# Nanobody design against an HPF/RaiA family protein

The target is an HPF/RaiA family ribosome-associated protein from Paraburkholderia.

Target sequence: MDIIYLGFSGSDSLEAEAAAQLIRLERYAAKVFGCKLAIGLTRTDRGDIRYDVSLDVLMAEDSATLIGHGQNESIELAIGSAFDAAERALQIEVFKARGRLR

Starting nanobody, numbered sequentially along the chain: QVQLVESGGGLVQAGGSLRLSCVVSGSIPDNYALGWYRQAPGKQRELVAAILSGDATEYVDSVKGRFTISKDNAKKTVYLQMNSLKPEDTADYFCNLEDLFDPDDEVWGQGTQVTVSS

A model of the two together, with the target as the first chain:
């Protein structure tokens, strides 16, 4: 997994958090070619710090990219939200592969 | 072990509404799809709507904007709100629980009949 930091320096603890979240995607490994994580820091209207996280999931079979986004003052919550959104998209792709007739 | 019980079917005039319920008893897998399927006489059973463990939903095109799937985790119940019903919606409606990572490990309910008169 590639991690990109925008507007600040990363840390070993951030890389460990991302790796922990990546474990939840292991069940989808047959469908996933790779992941890229972008973590940006921005300042709100009131001067507070906000993190914007984008997780790009590169799909193995059709070269499509599924994107999870998260935004929060807590970087852990922003990362978790991006992985939540990406996993929701992955679950739909698993379900659709089953077809509609039973 | 796991059982699904549907209710809420019946006879309704075209343009009317019904709400189907499916109560799940037993254990639910961590990664699941709960779905409503329907089967008209002489046809294969087809997906109507599904709600996944991550709350994503999927609908067949013919029901989009008319049907809404939802769930109540505390009651272990999935609902199908059916509005603007048409005669072509007439079918037996079945609830299905599947494990997303073991699709052969699925459970069906007994079905509930929906009949839409013109």
């Amino acid at each position: 997994m590639d991690i990109i930091y925008l507007g600040f320096s990363g840390s070993d603890s951030l890389e460990a958090e991302a790796a922990a979240q990546l474990i939840r995607l292991e069940r989808y490994a047959a469908k996933v070619f790779g992941c890229k994580l972008a973590i940006g820091l921005t300042r709100t209207d009131r001067g507070d710090i906000r993190y914007d996280v984008s997780l790009d999931v590169l799909m193995a079979e059709d070269s499509a990219t599924l994107i999870g986004h998260g935004q929060n003052e807590s970087i852990e919550l922003a990362i978790g939200s991006a992985f939540d959104a990406a996993e929701r998209a992955l679950q739909i792709e698993v379900f659709k592969a089953r077809g509609r007739l039973r | 072990q796991v059982q699904l019980v549907e209710s809420g079917g019946g006879l309704v005039q075209a343009g009317g509404s019904l709400r189907l319920s499916c109560v799940v008893s037993g254990s639910i897998p961590d990664n699941y799809a709960l779905g409503w399927y329907r089967q008209a006489p002489g046809k294969q059973r087809e997906l109507v709507a599904a709600i996944l463990s991550g709350d994503a939903t999927e609908y067949v095109d013919s029901v989009k904007g008319r049907f809404t799937i939802s769930k109540d985790n505390a009651k272990k119940t999935v609902y199908l709100q059916m509005n603007s019903l048409k005669p072509e919606d007439t079918a037996d409606y079945f609830c299905n629980l599947e494990d997303l990572f073991d699709p052969d490990d699925e459970v069906w309910g007994q079905g509930t009949q929906v009949t839409v008169s013109s």

All structures and outcomes here are computational predictions, and none comes from an experiment.

## D55W

Q: The binder's Asp55, in CDR2, only grazes the target's Arg88. How does D55W rate as a change to predicted binding?

A: Neutral, most likely, so the starting design remains the current lead. Tryptophan also just brushes Arg88, suggesting that this position offers a large ring little to rest against.

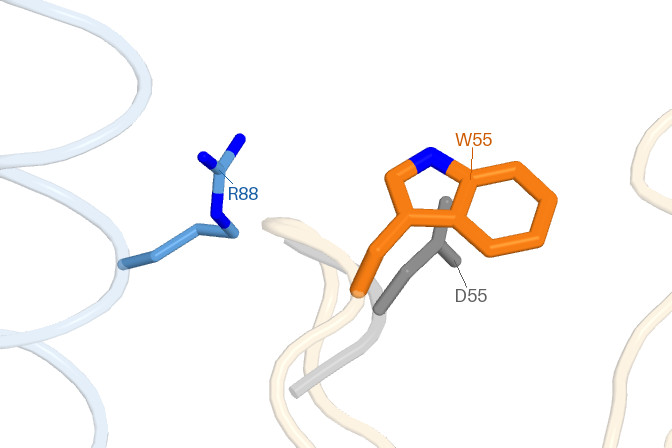
D55W beside the target's Arg88, with the old side chain gray, the new one orange and target residues blue. The close-ups each come from a single predicted structure, whose polar contacts are dashed; only those that persist from model to model count as bonds in the text.

## L100N

Q: In CDR3, the binder's Leu100 packs against the target's Gln91, Val94 and Phe95. Does the L100N variant lose predicted affinity?

A: Yes, it does, and leucine stays. Asparagine still touches Val94 and makes a backbone hydrogen bond to the target's Arg98, but no longer packs against Gln91 or Phe95. A polar amide probably fits this largely nonpolar patch less well.

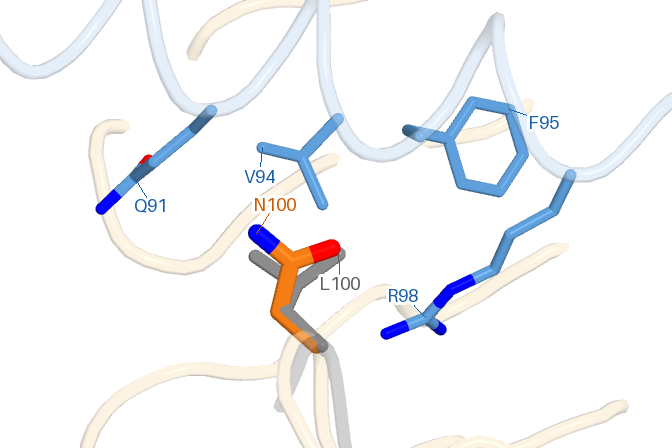
L100N with the target's Gln91, Val94, Phe95 and Arg98.

## F101S

Q: The binder's Phe101, also in CDR3, rests on the target's Arg27 and Tyr28. Does F101S retain, exceed or fall short of the current lead's predicted binding?

A: It falls short and is dropped. Serine forms a backbone hydrogen bond to Arg27 and another hydrogen bond to the target's Gln91, but the packing is gone. These bonds apparently cannot replace a bulky side chain covering Arg27 and Tyr28.

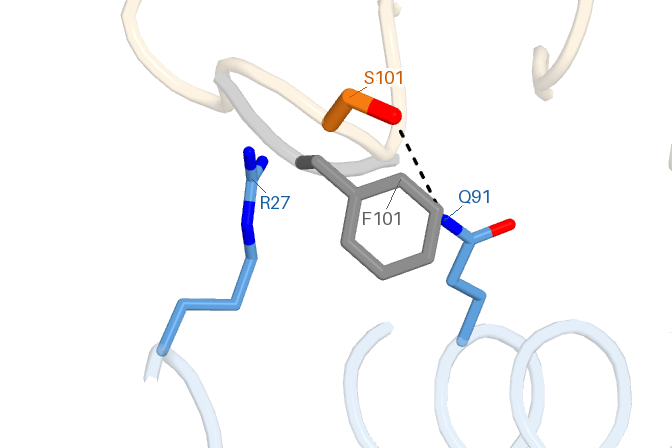
F101S near the target's Arg27 and Gln91, with the old binder overlaid on the new pose.

## L100W

Q: The binder's Leu100 lies against the target's Gln91, Val94 and Phe95. Is the binder improved by L100W?

A: It appears not; predicted binding worsens, and leucine stays. The variant has no reliably modelled arrangement, so its contacts are unknown. Tryptophan may be too large. Together with the asparagine result, this suggests that both size and nonpolar character matter here.

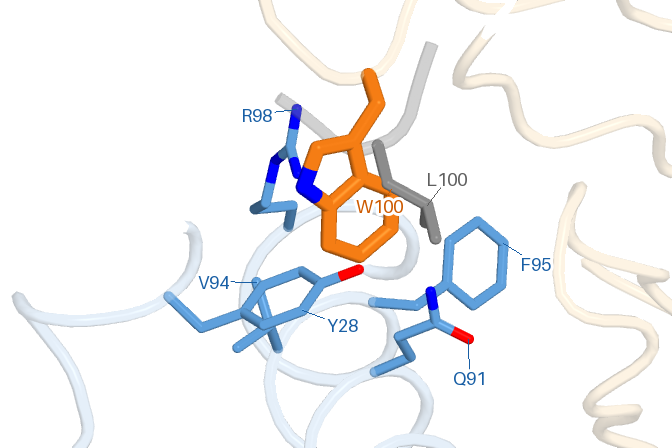
L100W with the target's Tyr28, Gln91, Val94, Phe95 and Arg98.

## A50I

Q: The binder's Ala50, in CDR2, touches the target's Phe95. How does A50I rate for predicted binding?

A: Neutral, most likely, and alanine is kept. Isoleucine meets the same ring, while the binder's framework trades some contacts with the target's Arg102 for others nearby. There seems to be room for more bulk, but no reward for it.

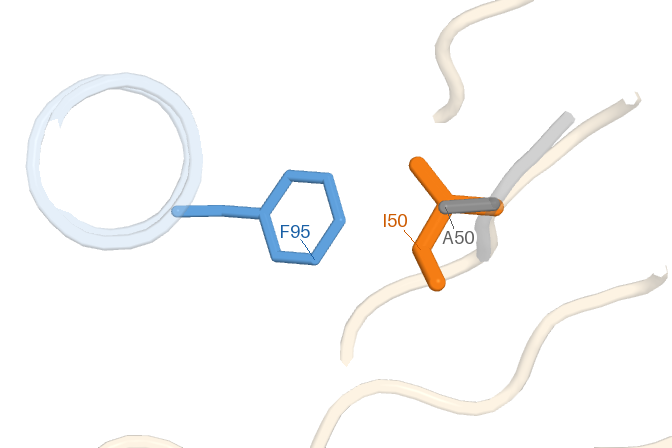
A50I beside the target's Phe95.

## N31R

Q: In CDR1, the binder's Asn31 hydrogen-bonds to the target's Gln91. Does the N31R variant lose predicted affinity?

A: No, it is predicted to gain affinity and becomes the current lead. Arginine forms a salt bridge with the target's Glu87, despite lying near the like-charged Arg27. The binder's Asp30 and Glu106 also gain salt bridges to the target's Arg27 and Arg100, respectively, while some framework contacts disappear. With so much shifting, the gain cannot be assigned to any one bond.

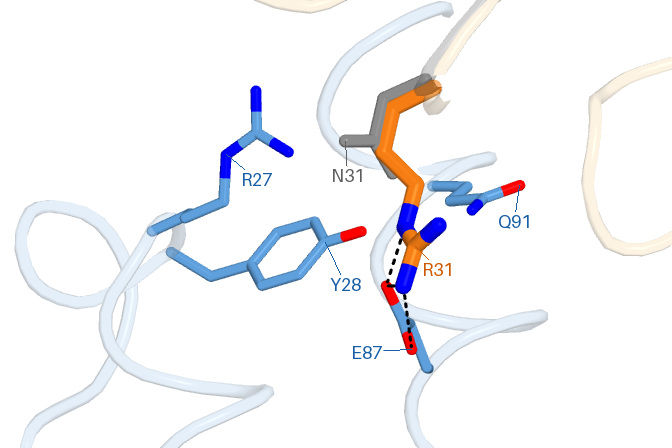
N31R with the target's Arg27, Tyr28, Glu87 and Gln91.

## F101L

Q: The binder's Phe101 still covers the target's Arg27 and Tyr28. Does F101L retain, exceed or fall short of the current lead's predicted binding?

A: It retains it, and the current lead is unchanged. Leucine packs against both residues, as serine did not. The position seems to need enough bulk to cover them, without requiring an aromatic ring.

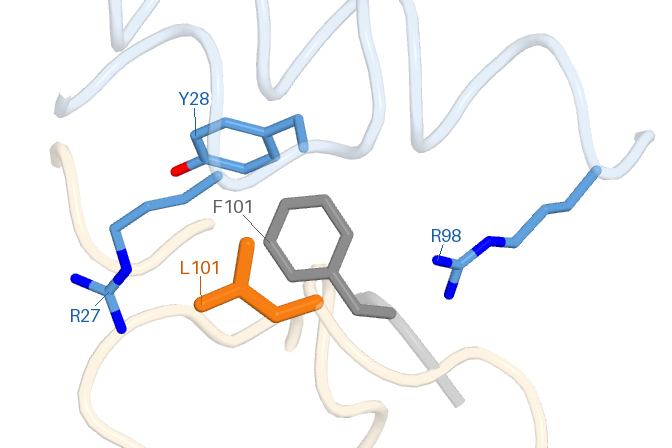
F101L with the target's Arg27, Tyr28 and Arg98.

## L52V

Q: The binder's Leu52, in CDR2, nestles against the target's Gln91, Ile92 and Phe95. Is the binder improved by L52V?

A: It appears not; predicted binding worsens sharply, and leucine stays. No dependable model of the complex emerges, so the explanation is tentative. Valine is shorter and branches nearer the backbone, which may keep it from reaching this patch. Being hydrophobic is apparently not enough.

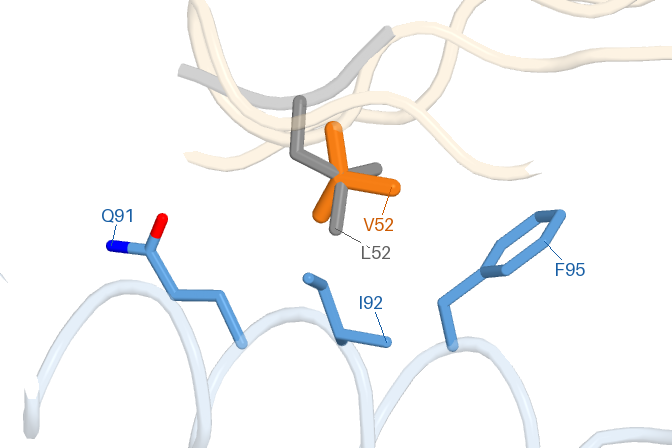
L52V with the target's Gln91, Ile92 and Phe95.

## R31K

Q: The binder's Arg31 pairs with the target's Glu87 and sits near its Arg27. How does R31K rate for predicted binding?

A: Neutral, most likely, so arginine remains. Lysine keeps the salt bridge to Glu87 and avoids the close approach to Arg27, though the binder's Asp30 loses its own bridge to Arg27. Nothing unique to arginine seems necessary.

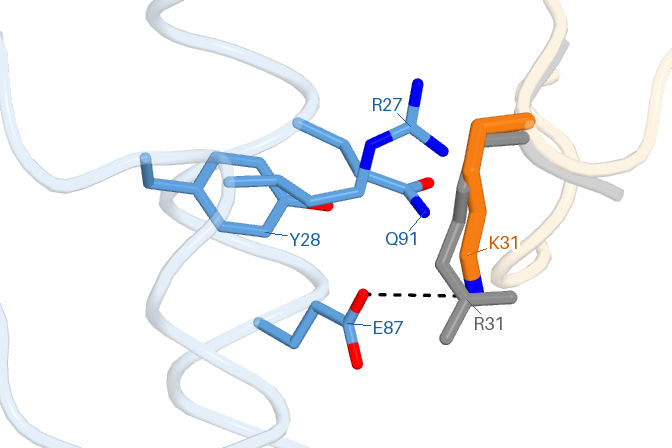
R31K with the target's Arg27, Tyr28, Glu87 and Gln91.

## E58I

Q: In the current lead, the binder's Glu58, in CDR2, packs against the target's Ile92 and Leu101. Does the E58I variant lose predicted affinity?

A: No, predicted affinity rises, and this variant becomes the current lead, carrying N31R/E58I. Isoleucine packs against the target's Phe95 and Leu101. Glutamate had a salt bridge to the target's Arg100 in the starting design, but had since lost it. Replacing an unpaired charge among nonpolar neighbors with a hydrocarbon plausibly explains the gain.

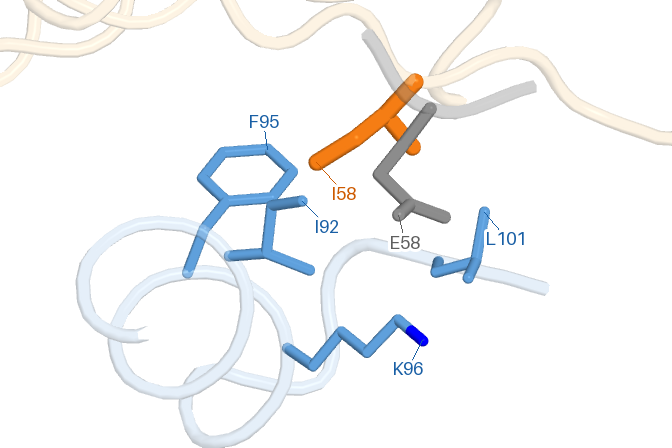
E58I with the target's Ile92, Phe95, Lys96 and Leu101.

## R31H

Q: The binder's Arg31 now packs against the target's Glu87 and forms a salt bridge with it, close to the like-charged Arg24. Does R31H retain, exceed or fall short of the current lead's predicted binding?

A: It retains it, and arginine is kept. Histidine only skims the target's Arg27, Tyr28, Glu87 and Gln91, and the salt bridges from the binder's positions 30 and 31 both vanish. Those bridges therefore look dispensable here, and the contacts do not fully explain the earlier gain over asparagine.

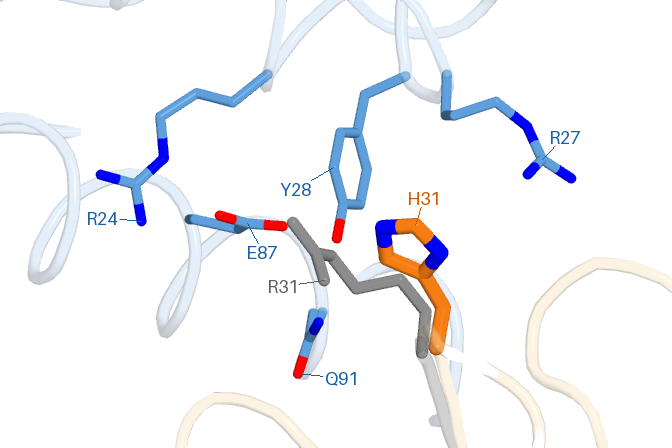
R31H with the target's Arg24, Arg27, Tyr28, Glu87 and Gln91.

## F101Y

Q: The ring of the binder's Phe101 lies on the target's Arg27 and Tyr28. Is the binder improved by F101Y?

A: It appears not; predicted binding hardly changes, and phenylalanine stays. Tyrosine covers the same pair, and its hydroxyl brings no evident benefit. As with leucine, preserving that packing seems sufficient.

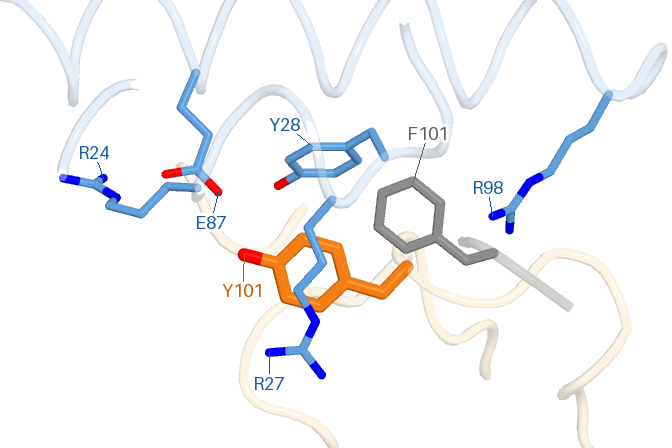
F101Y with the target's Arg24, Arg27, Tyr28, Glu87 and Arg98.

## D102E

Q: The binder's Asp102, in CDR3, makes only glancing contact with the target's Arg98. How does D102E rate for predicted binding?

A: Neutral, most likely, leaving the current lead as it is. Glutamate keeps the charge and adds length, yet forms no salt bridge with Arg98. The position is probably too peripheral for the extra reach to matter.

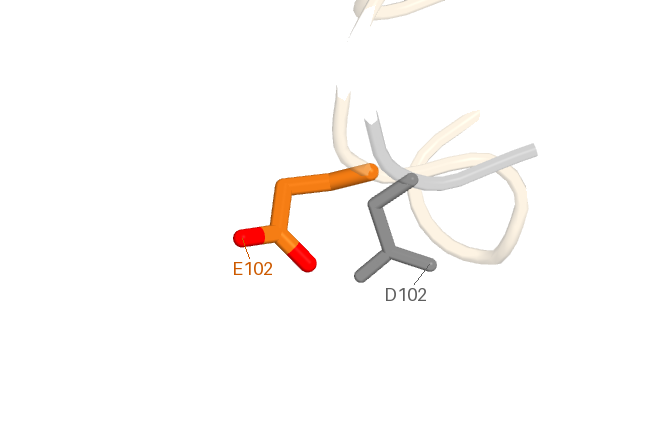
D102E, with no target residue near enough to be drawn.

## G54N

Q: The binder's Gly54, in CDR2, hydrogen-bonds through its backbone to the target's Gln91. Does the G54N variant lose predicted affinity?

A: Yes, it does, and it is set aside. Asparagine packs against the target's Arg88 and Gln91, but the backbone hydrogen bonds from the binder's positions 53 and 54 to Gln91 are lost. The amide may be partly shielded from water without finding a bonding partner in return.

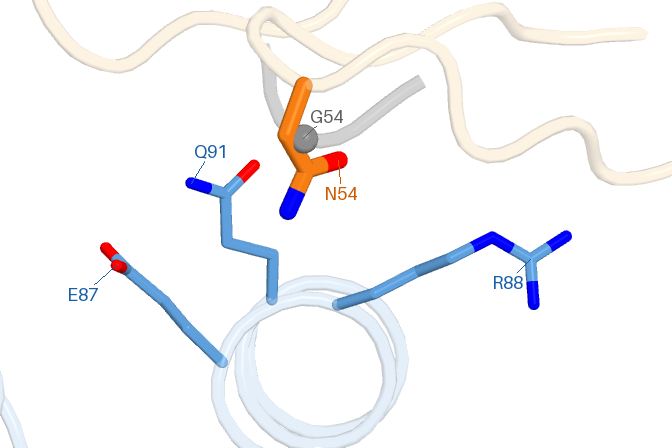
G54N with the target's Glu87, Arg88 and Gln91.

## G54L

Q: The binder's Gly54 has that backbone bond to the target's Gln91 and no side chain to pack. Does G54L retain, exceed or fall short of the current lead's predicted binding?

A: It exceeds it and becomes the current lead. Leucine packs against the target's Glu87, Arg88 and Gln91, keeps the backbone bond to Gln91 and adds one to Arg88. Although these target residues end in polar groups, their stems are hydrocarbon. Leucine probably exploits those stems while preserving the backbone bonding that asparagine disturbed.

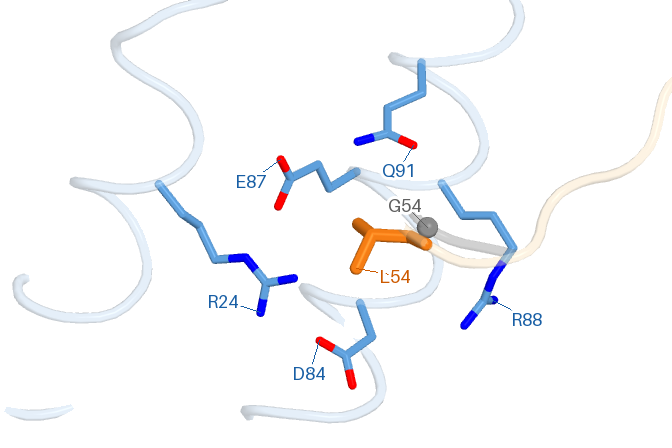
G54L with the target's Arg24, Asp84, Glu87, Arg88 and Gln91.

## A56Y

Q: The binder's Ala56, in CDR2, sits against the target's Arg88 and Ile92. Is the binder improved by A56Y?

A: It appears not; predicted binding worsens, and alanine stays. Tyrosine touches the same residues and finds no new partner. Its ring may crowd the loop, though the contacts alone do not explain the loss.

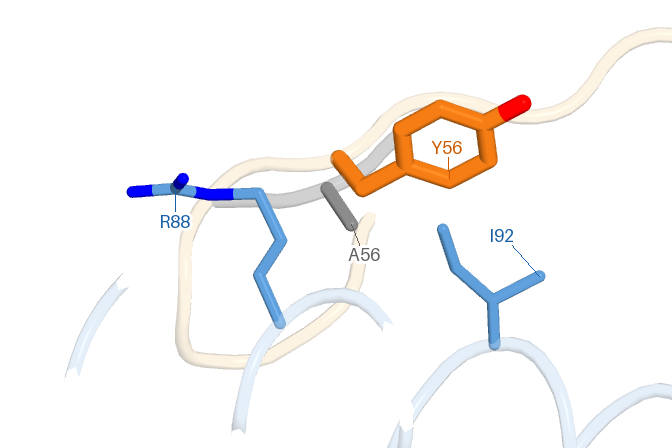
A56Y with the target's Arg88 and Ile92.

## The resulting design

The best design overall carries N31R/G54L/E58I. Its predicted binding is far better than that of the start, and its interface is modelled with moderate confidence.

Final sequence: QVQLVESGGGLVQAGGSLRLSCVVSGSIPDRYALGWYRQAPGKQRELVAAILSLDATIYVDSVKGRFTISKDNAKKTVYLQMNSLKPEDTADYFCNLEDLFDPDDEVWGQGTQVTVSS

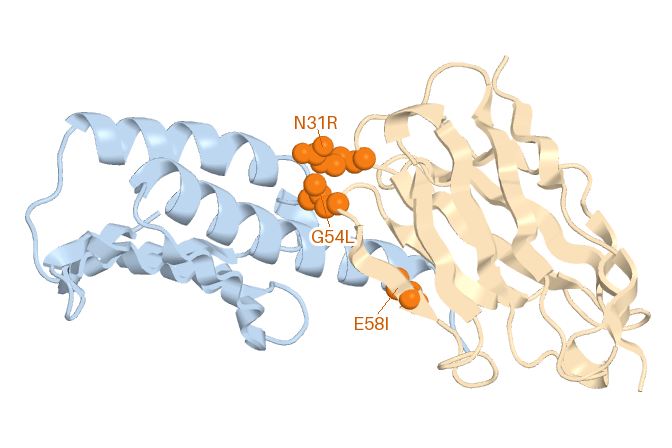
The whole final complex, with the target pale blue, the binder pale orange and the side chains that differ from the start as orange spheres.

## What this target wants from a binder

The predictions favor well-fitted nonpolar side chains along the target's helical face from Glu87 to Phe95. Leucine is preferred at the binder's positions 52 and 100, which both press on the target's Gln91. Leucine at 54 extends the packing to Glu87 and Arg88 while keeping backbone hydrogen bonds, and isoleucine at 58 covers the target's Phe95 and Leu101.

The binder's position 101 needs bulk over the target's Arg27 and Tyr28, whether from phenylalanine, leucine or tyrosine. At 31, arginine is favored over asparagine, with lysine and histidine doing about as well as arginine. The binder's Glu98 and Glu106 pair with the target's Arg98 and Arg100 in the model, but neither glutamate was varied.

The predictions argue against valine at the binder's position 52, asparagine at 54 or 100, serine at 101, and large rings at 56 or 100. The larger side chains tried at 50, 55 and 102 bring no expected gain.